User: What chemical problem does this site on an SCP2 sterol-binding domain-containing protein from Pseudomonadota pose?

Expert: It mixes greasy methionine, leucine and aromatic side chains with positively charged arginines. A binder has to cover the nonpolar surface while accommodating those charges. All structures and outcomes here come from computation, not from measurement.

User: The target is MQDESVLLPGLRKLAQRWEQSGHQLMSRRLEGALGREFRFECHGEEPLFLRLEPNGASVGPALPDRQPHATIAMGAQDWKRVLSGRWSVMTVVLGGRANFPKHERRYIMQLSMVMQALLLLEA
The starting minibinder is MKSPIKKVYAVLTPDQQNNVDDFYADLPDDMDERDLAQMVLDALETRDPDDLPDDAKEALRDVRRLVRS

A model of the two together, with the target as the first chain:
């Protein structure tokens, strides 16, 4: 049996850490992530979303007619490095290994900062 | 004497340099030297630090110190 989503376990971990500690760790630079929705794309998987709310986080299948604040796509190996905390999202983006709409650059940086903060909580 | 950030930036690939430039140009005026330093560190994370020239290794230590300050 394949449990082969690269994204889903990592996004569930991020959501859990957000619910447990994310709002307590918010700096002024990260508080802008509240109410934001991010679309995650990984080769070979259906797209997923992560939405960060003051009272919790949501993870689920991305809907094609929603307007996420940012969409980012990369390959499975790159997502494994990111979701393990080895690389940041910006590591991949600056290396030209990710696809994202150019007008979303500030939201991509925000996503990268939030994910690093959450992933390093329990390093 | 050159900024340690410029020395680290110089060892990035041309594509990485262009990507750093694009992010820096599109960001709001509140971006500071620490944000640029963090971007070059993030970009460099794909490289083996043992493969860097000695002056880049020294600059890398200085950039890491700058980010933590």
């Amino acid at each position: 049996m394949q449990d082969e989503s690269v994204l889903l376990p990592g996004l569930r971990k991020l959501a859990q850490r957000w619910e447990q500690s994310g709002h307590q760790l918010m700096s002024r630079r990260l508080e802008g992530a509240l109410g934001r929705e991010f679309r995650f794309e990984c080769h070979g998987e259906e797209p997923l979303f992560l939405r960060l709310e003051p009272n919790g986080a949501s993870v689920g299948p991305a809907l094609p007619d929603r307007q996420p604040h940012a969409t980012i796509a990369m390959g499975a190996q790159d997502w494994k490095r990111v979701l393990s905390g080895r690389w940041s999202v910006m590591t991949v983006v600056l290396g030209g290994r990710a696809n994202f709409p150019k007008h979303e650059r500030r939201y991509i940086m925000q996503l990268s900062m939030v994910m690093q903060a959450l992933l390093l909580l329990e390093a | 004497m050159k900024s340690p950030i410029k020395k680290v930036y110089a060892v990035l690939t041309p594509d990485q340099q262009n990507n750093v430039d694009d992010f820096y140009a599109d960001l709001p005026d509140d971006m500071d030297e620490r944000d640029l330093a963090q971007m070059v560190l993030d970009a460099l994370e794909t490289r083996d630090p043992d493969d860097l020239p000695d002056d880049a290794k020294e600059a890398l230590r200085d950039v890491r110190r700058l980010v933590r300050s």
How do they meet?

Expert: The binder's helix 2 sets Phe23 against the target's Met90, Val93, Leu94, Phe100, Arg105 and Met109, while Asp22 and Asp26 pair with that arginine. From helix 3, Asp35 pairs with the target's Arg29, and Asp42 hydrogen-bonds to its Ser88 and Thr91. The best design so far is our baseline.

User: Assume N19D+F23V+L27V+D42I is introduced. Is binding predicted to drop?

Expert: Yes, sharply, and the binder docks differently. Val23 and Ile42 keep none of their predecessors' contacts. Asp19 trades the target's Leu94 for Arg29, and Val27, in the loop, trades Met109 for a backbone bond to Arg105.

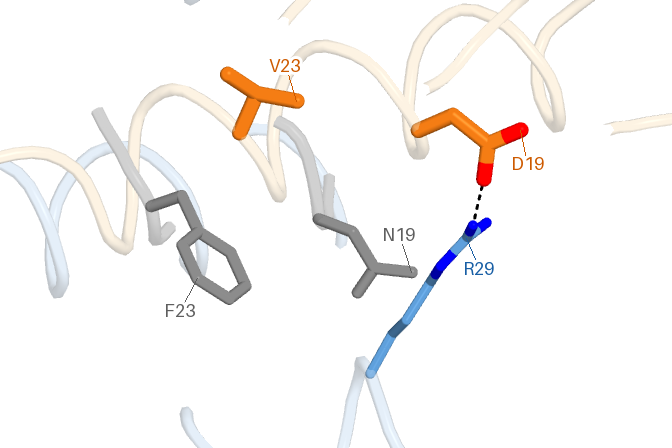
F23V and N19D overlaid in the new pose near target Arg29, with old side chains gray, new ones orange and target residues blue. The close-ups each come from a single predicted structure, whose polar contacts are dashed; a bond that most other predictions lack is treated as absent in the text.

User: Any binding benefit from L27M+T46L?

Expert: Yes, a predicted benefit. Met27 keeps the target's Met109 and adds Arg106. On helix 3, Leu46 reaches beyond the target's Trp87 to Thr91 and Arg97, and the binder's Asp32 gains a salt bridge to Arg29. Longer nonpolar side chains plausibly cover more surface, though neither swap is tested alone. Both enter the baseline.

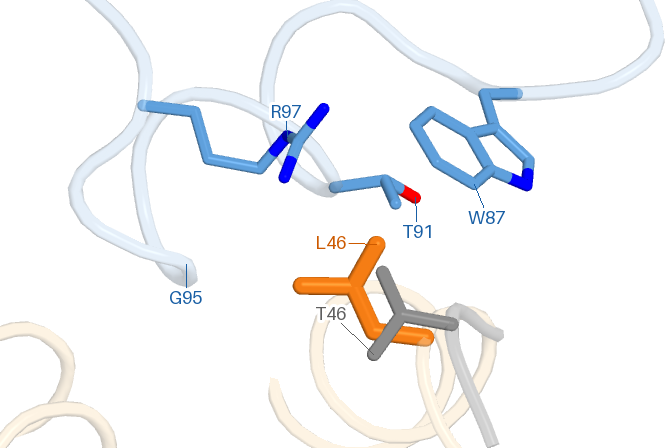
T46L beside target Trp87, Thr91, Gly95 and Arg97.

User: Imagine the baseline with Q16F+M27F+D32G+A43G. How does affinity compare?

Expert: It is predicted to be far lower. Phe16 settles against the target's Leu94 and Gly95, but Gly32 loses the Arg29 bridge, Gly43 loses Leu94, and Phe27 shifts to Arg105, which the binder's Asp22 releases. Glycine may also loosen helix 3.

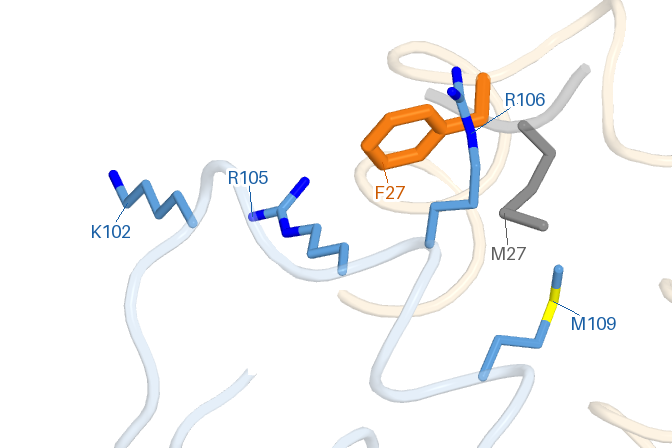
M27F with target Lys102, Arg105, Arg106 and Met109.

User: Tell me plainly whether D26E+R34K+D42F+P49V helps or harms.

Expert: It harms predicted binding badly. Glu26 still pairs with the target's Arg105, and binder positions 34 and 49 make no lasting contact before or after. Phe42 reaches the target's Gln116 but cannot hydrogen-bond to Ser88, a possible cost.

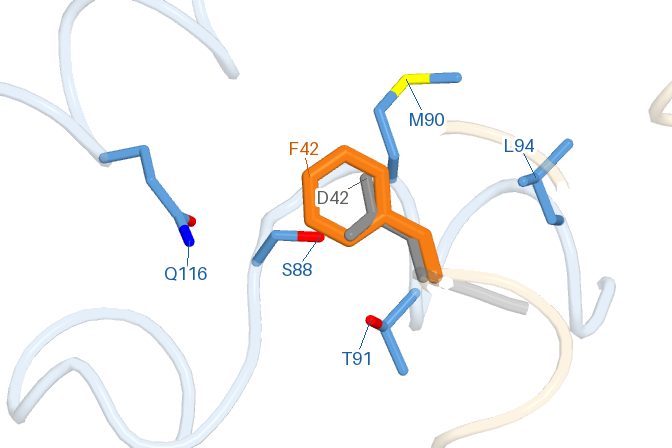
D42F among target Ser88, Met90, Thr91, Leu94 and Gln116.

User: Suppose we make D22W+F23G+M27F+D42Y. Does predicted binding fall?

Expert: Yes, steeply, and no reliable complex emerges. The swaps remove an acid facing the target's Arg105, the ring on its nonpolar patch and the aspartate at Ser88, so blame cannot be divided.

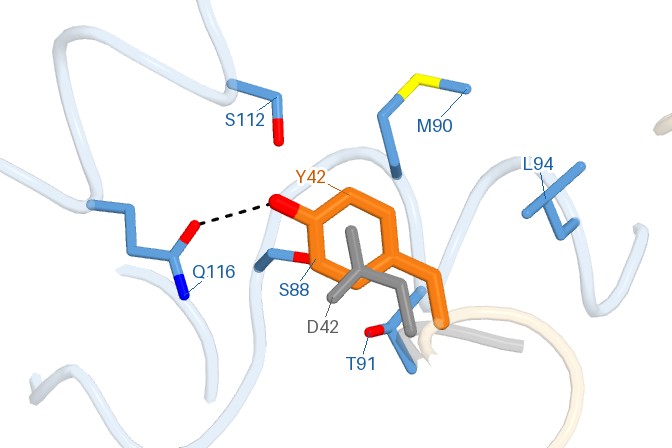
D42Y near target Ser88, Met90, Thr91 and Gln116.

User: Is anything gained from D35R+L46V?

Expert: No, it is a predicted liability. Val46 keeps leucine's neighbors and adds the target's Gly95, but the salt bridges from binder positions 35 and 32 to Arg29 both vanish. Putting one arginine near another probably creates repulsion.

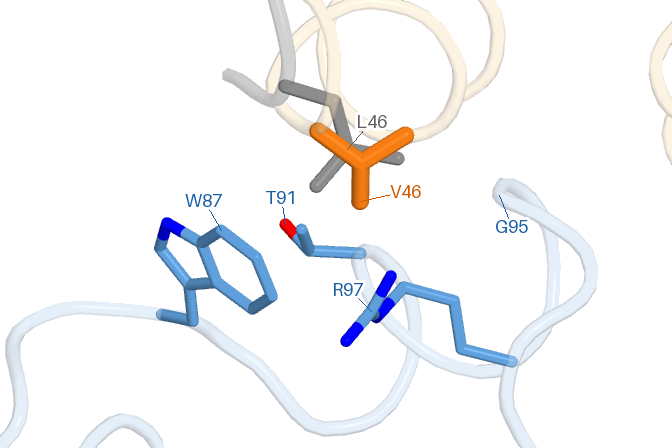
L46V beside target Trp87, Thr91, Gly95 and Arg97.

User: How would a version with Q16I+F23I+A43I+L46V compare?

Expert: Its expected affinity is much lower, with no trustworthy placement. All four new residues branch close to the backbone, which suits helices poorly, and isoleucine lacks Phe23's broad face. Either could contribute.

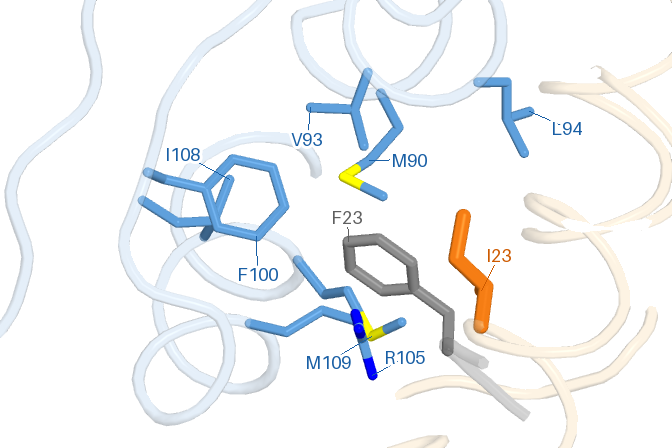
F23I with target Met90, Val93, Leu94 and Phe100.

User: Does F23E+E45A help or hurt?

Expert: It hurts greatly in the prediction, and the binder moves. Neither new residue holds the target. The binder's Glu45 was only grazing it, so replacing Phe23 with a charge on a greasy surface is the likelier cause.

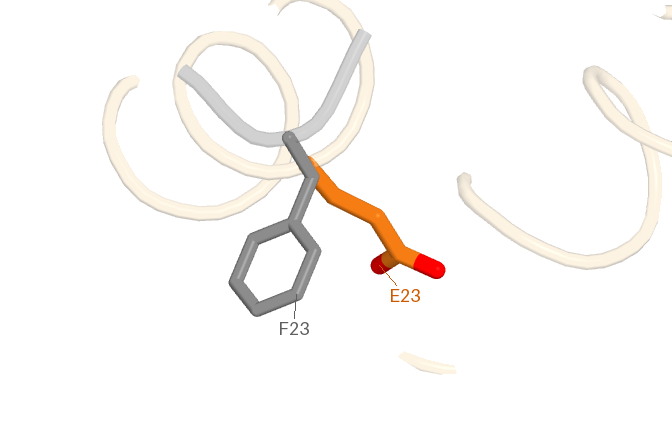
F23E overlaid in the new pose, with no target residue near enough to draw.

User: With F23G+M27K+R34E+E45Q, is binding expected to weaken?

Expert: Yes, drastically, leaving no dependable pose to inspect. Gly23 has no side chain to cover the target's Met90 and Val93, and Lys27 would bring positive charge near its Arg106.

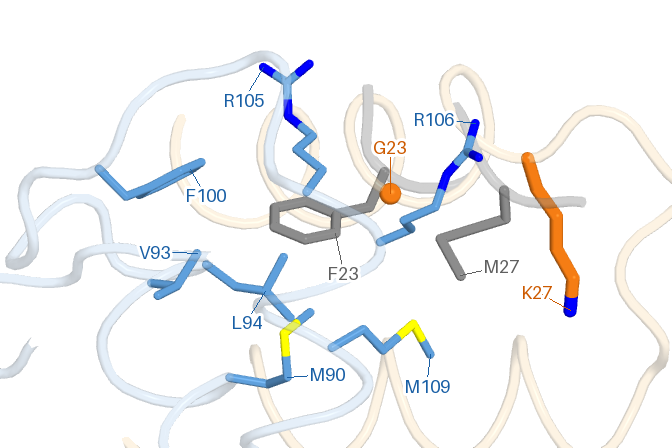
F23G and M27K overlaid on the earlier pose, near target Met90, Phe100, Arg106 and Met109.

User: Any benefit from A43L+L46I?

Expert: None, the predicted loss is large. Leu43 touches only the target's Leu94, as alanine did, while Ile46 loses Arg97. The binder's Val20 and Met31 also lose their contacts. Extra bulk at 43 may push the surfaces apart.

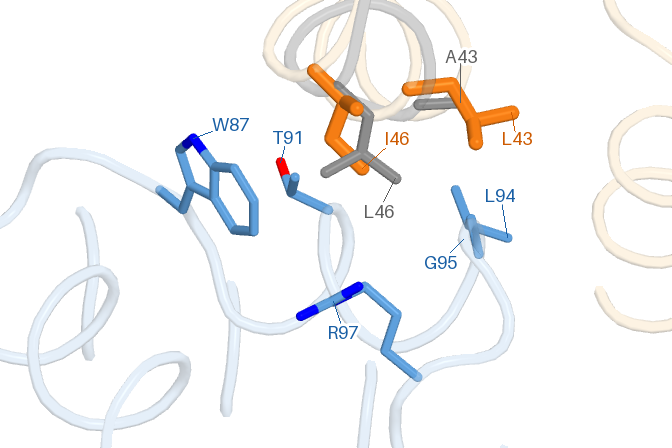
A43L and L46I beside target Trp87, Thr91, Leu94 and Arg97.

User: Picture D26E+M31L+A43V+L46A. Where does affinity land?

Expert: Below the baseline, by prediction. Glu26 and Val43 preserve their partners, but Ala46 retains only the target's Trp87, and Leu31 in the loop leaves Met109. Thinner nonpolar coverage may explain it, along with the lost bridge from Asp32 to the target's Arg29.

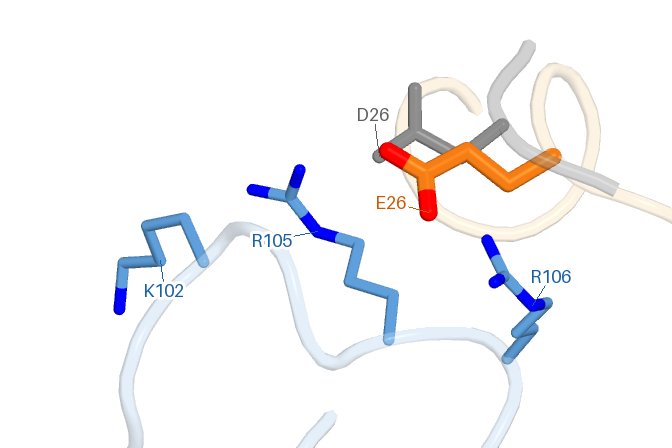
D26E near target Lys102, Arg105 and Arg106.

User: Is F23G+D35V helpful or harmful?

Expert: Very harmful to modelled binding, with no credible docking. It removes both the binder's central ring and an acid paired with the target's Arg29, presumably weakening two separate footholds.

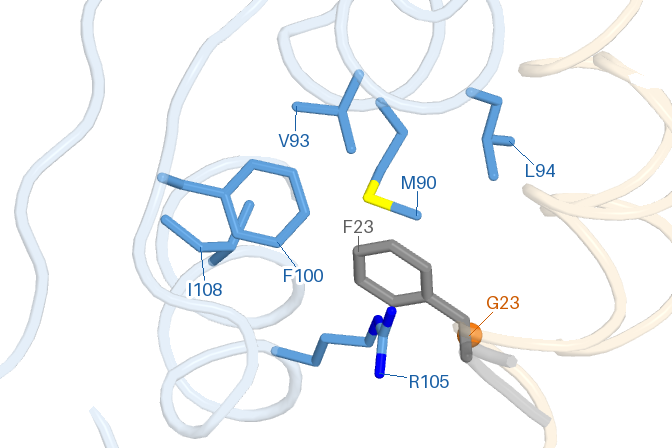
F23G overlaid on the earlier pose, near target Met90, Val93, Leu94 and Phe100.

User: Assume Q16V+D26E+M27F+E45K goes in. Is binding predicted to drop?

Expert: No, it is predicted to rise, and all four join the baseline. Where Glu45 made only glancing contact, Lys45 hydrogen-bonds to the backbone of the target's Arg86 and lies against Trp87. Glu26 keeps Arg105, Phe27 rests on Met109, and Val16 still only brushes Leu94 and Gly95. The binder's Asp30 gains a backbone bond to Arg29 as Asp32 lets go, and Phe23 loses Leu94. Lys45 is an appealing explanation, but it is not isolated. D26E and M27F also appear in losing designs, so their company matters.

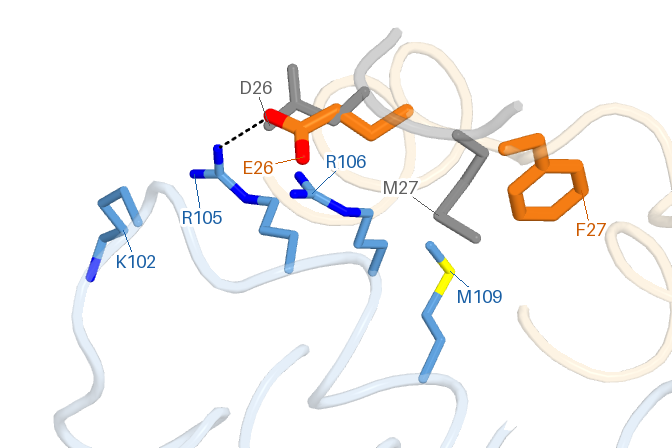
D26E and M27F with target Lys102, Arg105, Arg106 and Met109.

User: Does F23N+D30N+D42R+L46V bring any benefit?

Expert: No, it is a severe predicted liability. The binder shifts, and all four positions lose their contacts. Asparagine is small and polar for the patch Phe23 covers, and Arg42 reverses the charge beside the target's Ser88.

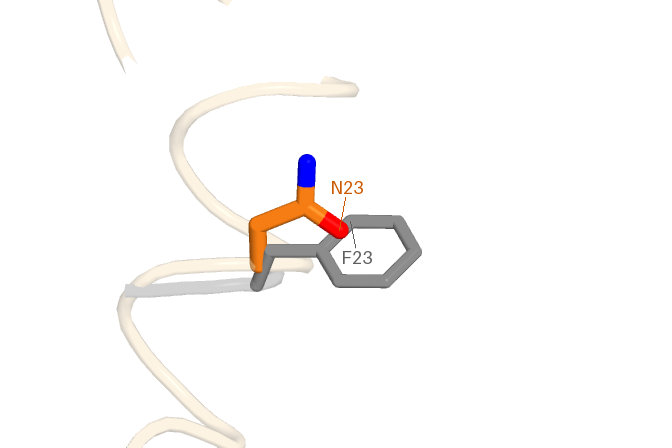
F23N overlaid in the new pose, with no target residue within drawing range.

User: Imagine V16A+F23M+M39I+A43F. How does that compare?

Expert: Predicted affinity is far lower, and the placement is uncertain. Every swap stays nonpolar, which suggests shape matters too. Met23 lacks a flat ring, while Ile39 and Phe43 reshape the face that meets the target's Leu94.

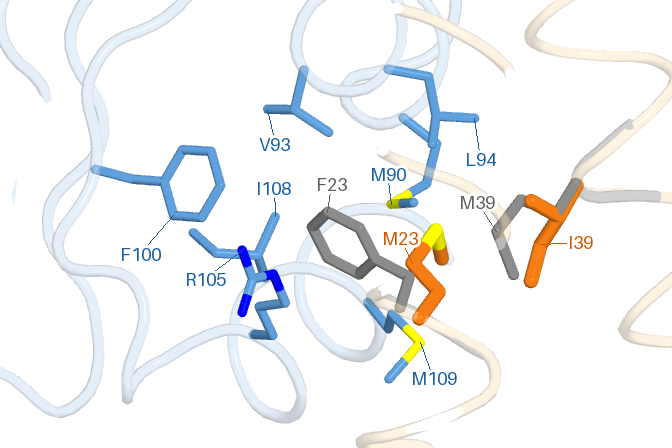
F23M and M39I overlaid on the earlier pose, near target Met90, Leu94 and Phe100.

User: Plainly, does N19D+F23Y+D30S+D42S help or harm?

Expert: It does major harm in the prediction. Ser30 and Ser42 keep the old hydrogen bonds, but Asp19 loses the one to the target's Leu94 backbone. Tyr23 picks up Leu94 but gives up Val93, Phe100 and Ile108, perhaps because its hydroxyl resists burial. The binder's Asp22 also releases Arg105.

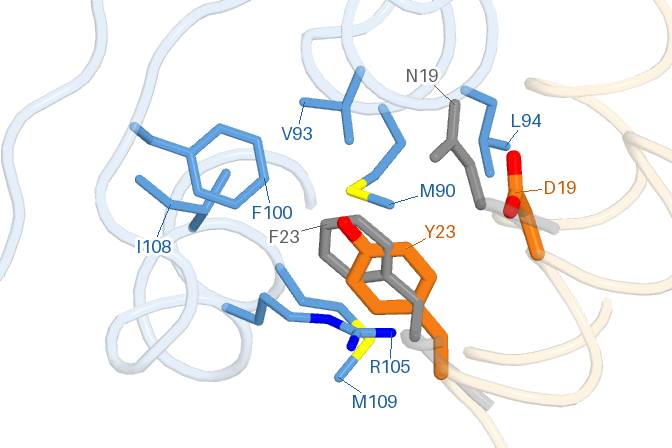
F23Y and N19D with target Val93, Leu94, Phe100 and Ile108.

User: If F23E+D35W is introduced, does predicted binding decline?

Expert: Yes, heavily. Glu23 pairs with the target's Arg105 while Asp22 stops doing so, and most of the ring's packing disappears. Trp35 exchanges the Arg29 bridge for the target's Met109 and Met113, which apparently does not compensate.

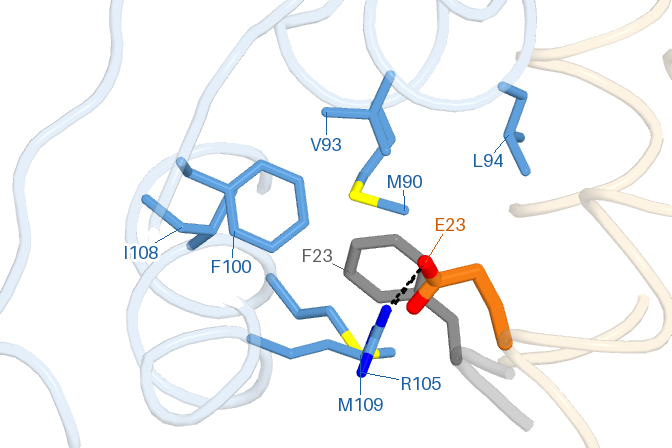
F23E among target Met90, Phe100, Arg105 and Met109.

User: Any advantage in N19R+L46E?

Expert: None, predicted binding weakens. Arg19 keeps the target's Leu94 and adds Gly96, while Glu46 loses Gly95 but pairs with Arg97. The binder's Phe23 and Met31 each lose a neighbor. The contacts give no clear cause, though burying charge beside the target's Trp87 may be costly.

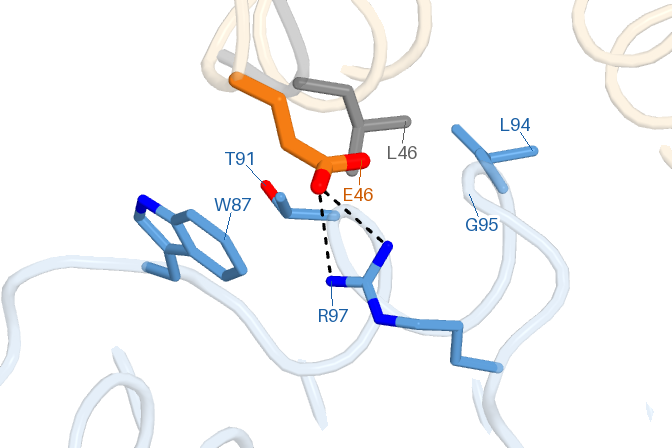
L46E beside target Trp87, Thr91, Gly95 and Arg97.

User: Consider N19Q+V20I+D42S+L46F. How does affinity compare?

Expert: It is computed to be much lower. Ile20 still meets the target's Leu94, but Gln19 loses the backbone bond there. Ser42 leaves Met90, Phe46 retains only Trp87, and the binder's Glu26 loses its bridge to Arg105. Larger side chains seem to fit less closely here.

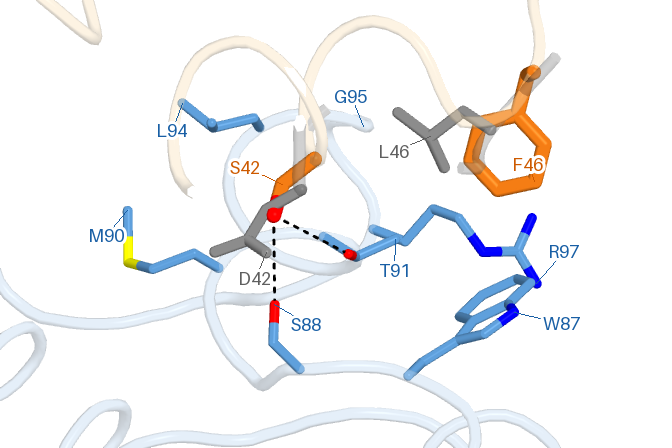
L46F and D42S with target Trp87, Ser88, Met90 and Thr91.

User: Which design is best overall?

Expert: The one carrying Q16V+D26E+L27F+E45K+T46L relative to the start. It is predicted to bind far better, with a confidently modelled interface.

Its sequence is MKSPIKKVYAVLTPDVQNNVDDFYAEFPDDMDERDLAQMVLDALKLRDPDDLPDDAKEALRDVRRLVRS

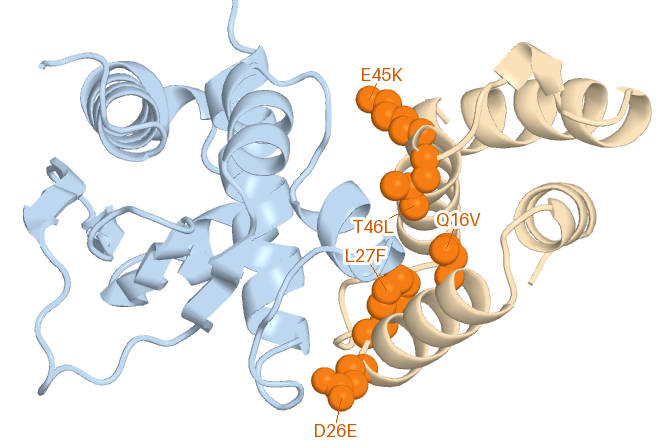
The final complex, with the target pale blue, the binder pale orange and side chains that differ from the start as orange spheres.

User: So what does this target want from a binder?

Expert: The predictions favor Phe23 on the target's patch around Met90, Val93, Phe100 and Ile108. Every design replacing it fares far worse, although always with other swaps. Around it, they favor nonpolar binder residues: Val20, Met39 and a small Ala43 at the target's Leu94, Phe27 and Met31 at Met109, and Leu46 at Trp87 and Thr91.

At the edges, they favor acids at binder positions 22 and 26 for the target's Arg105, and at 35 for Arg29. Hydrogen bonds come from Asn19 to the target's Leu94 backbone, Asp42 to Ser88 and Thr91, and Lys45 to the Arg86 backbone.

They argue against glycine or polar residues at 23, charge at 46, extra bulk at 43, and giving up the aspartates at 35 and 42, even for a new contact elsewhere.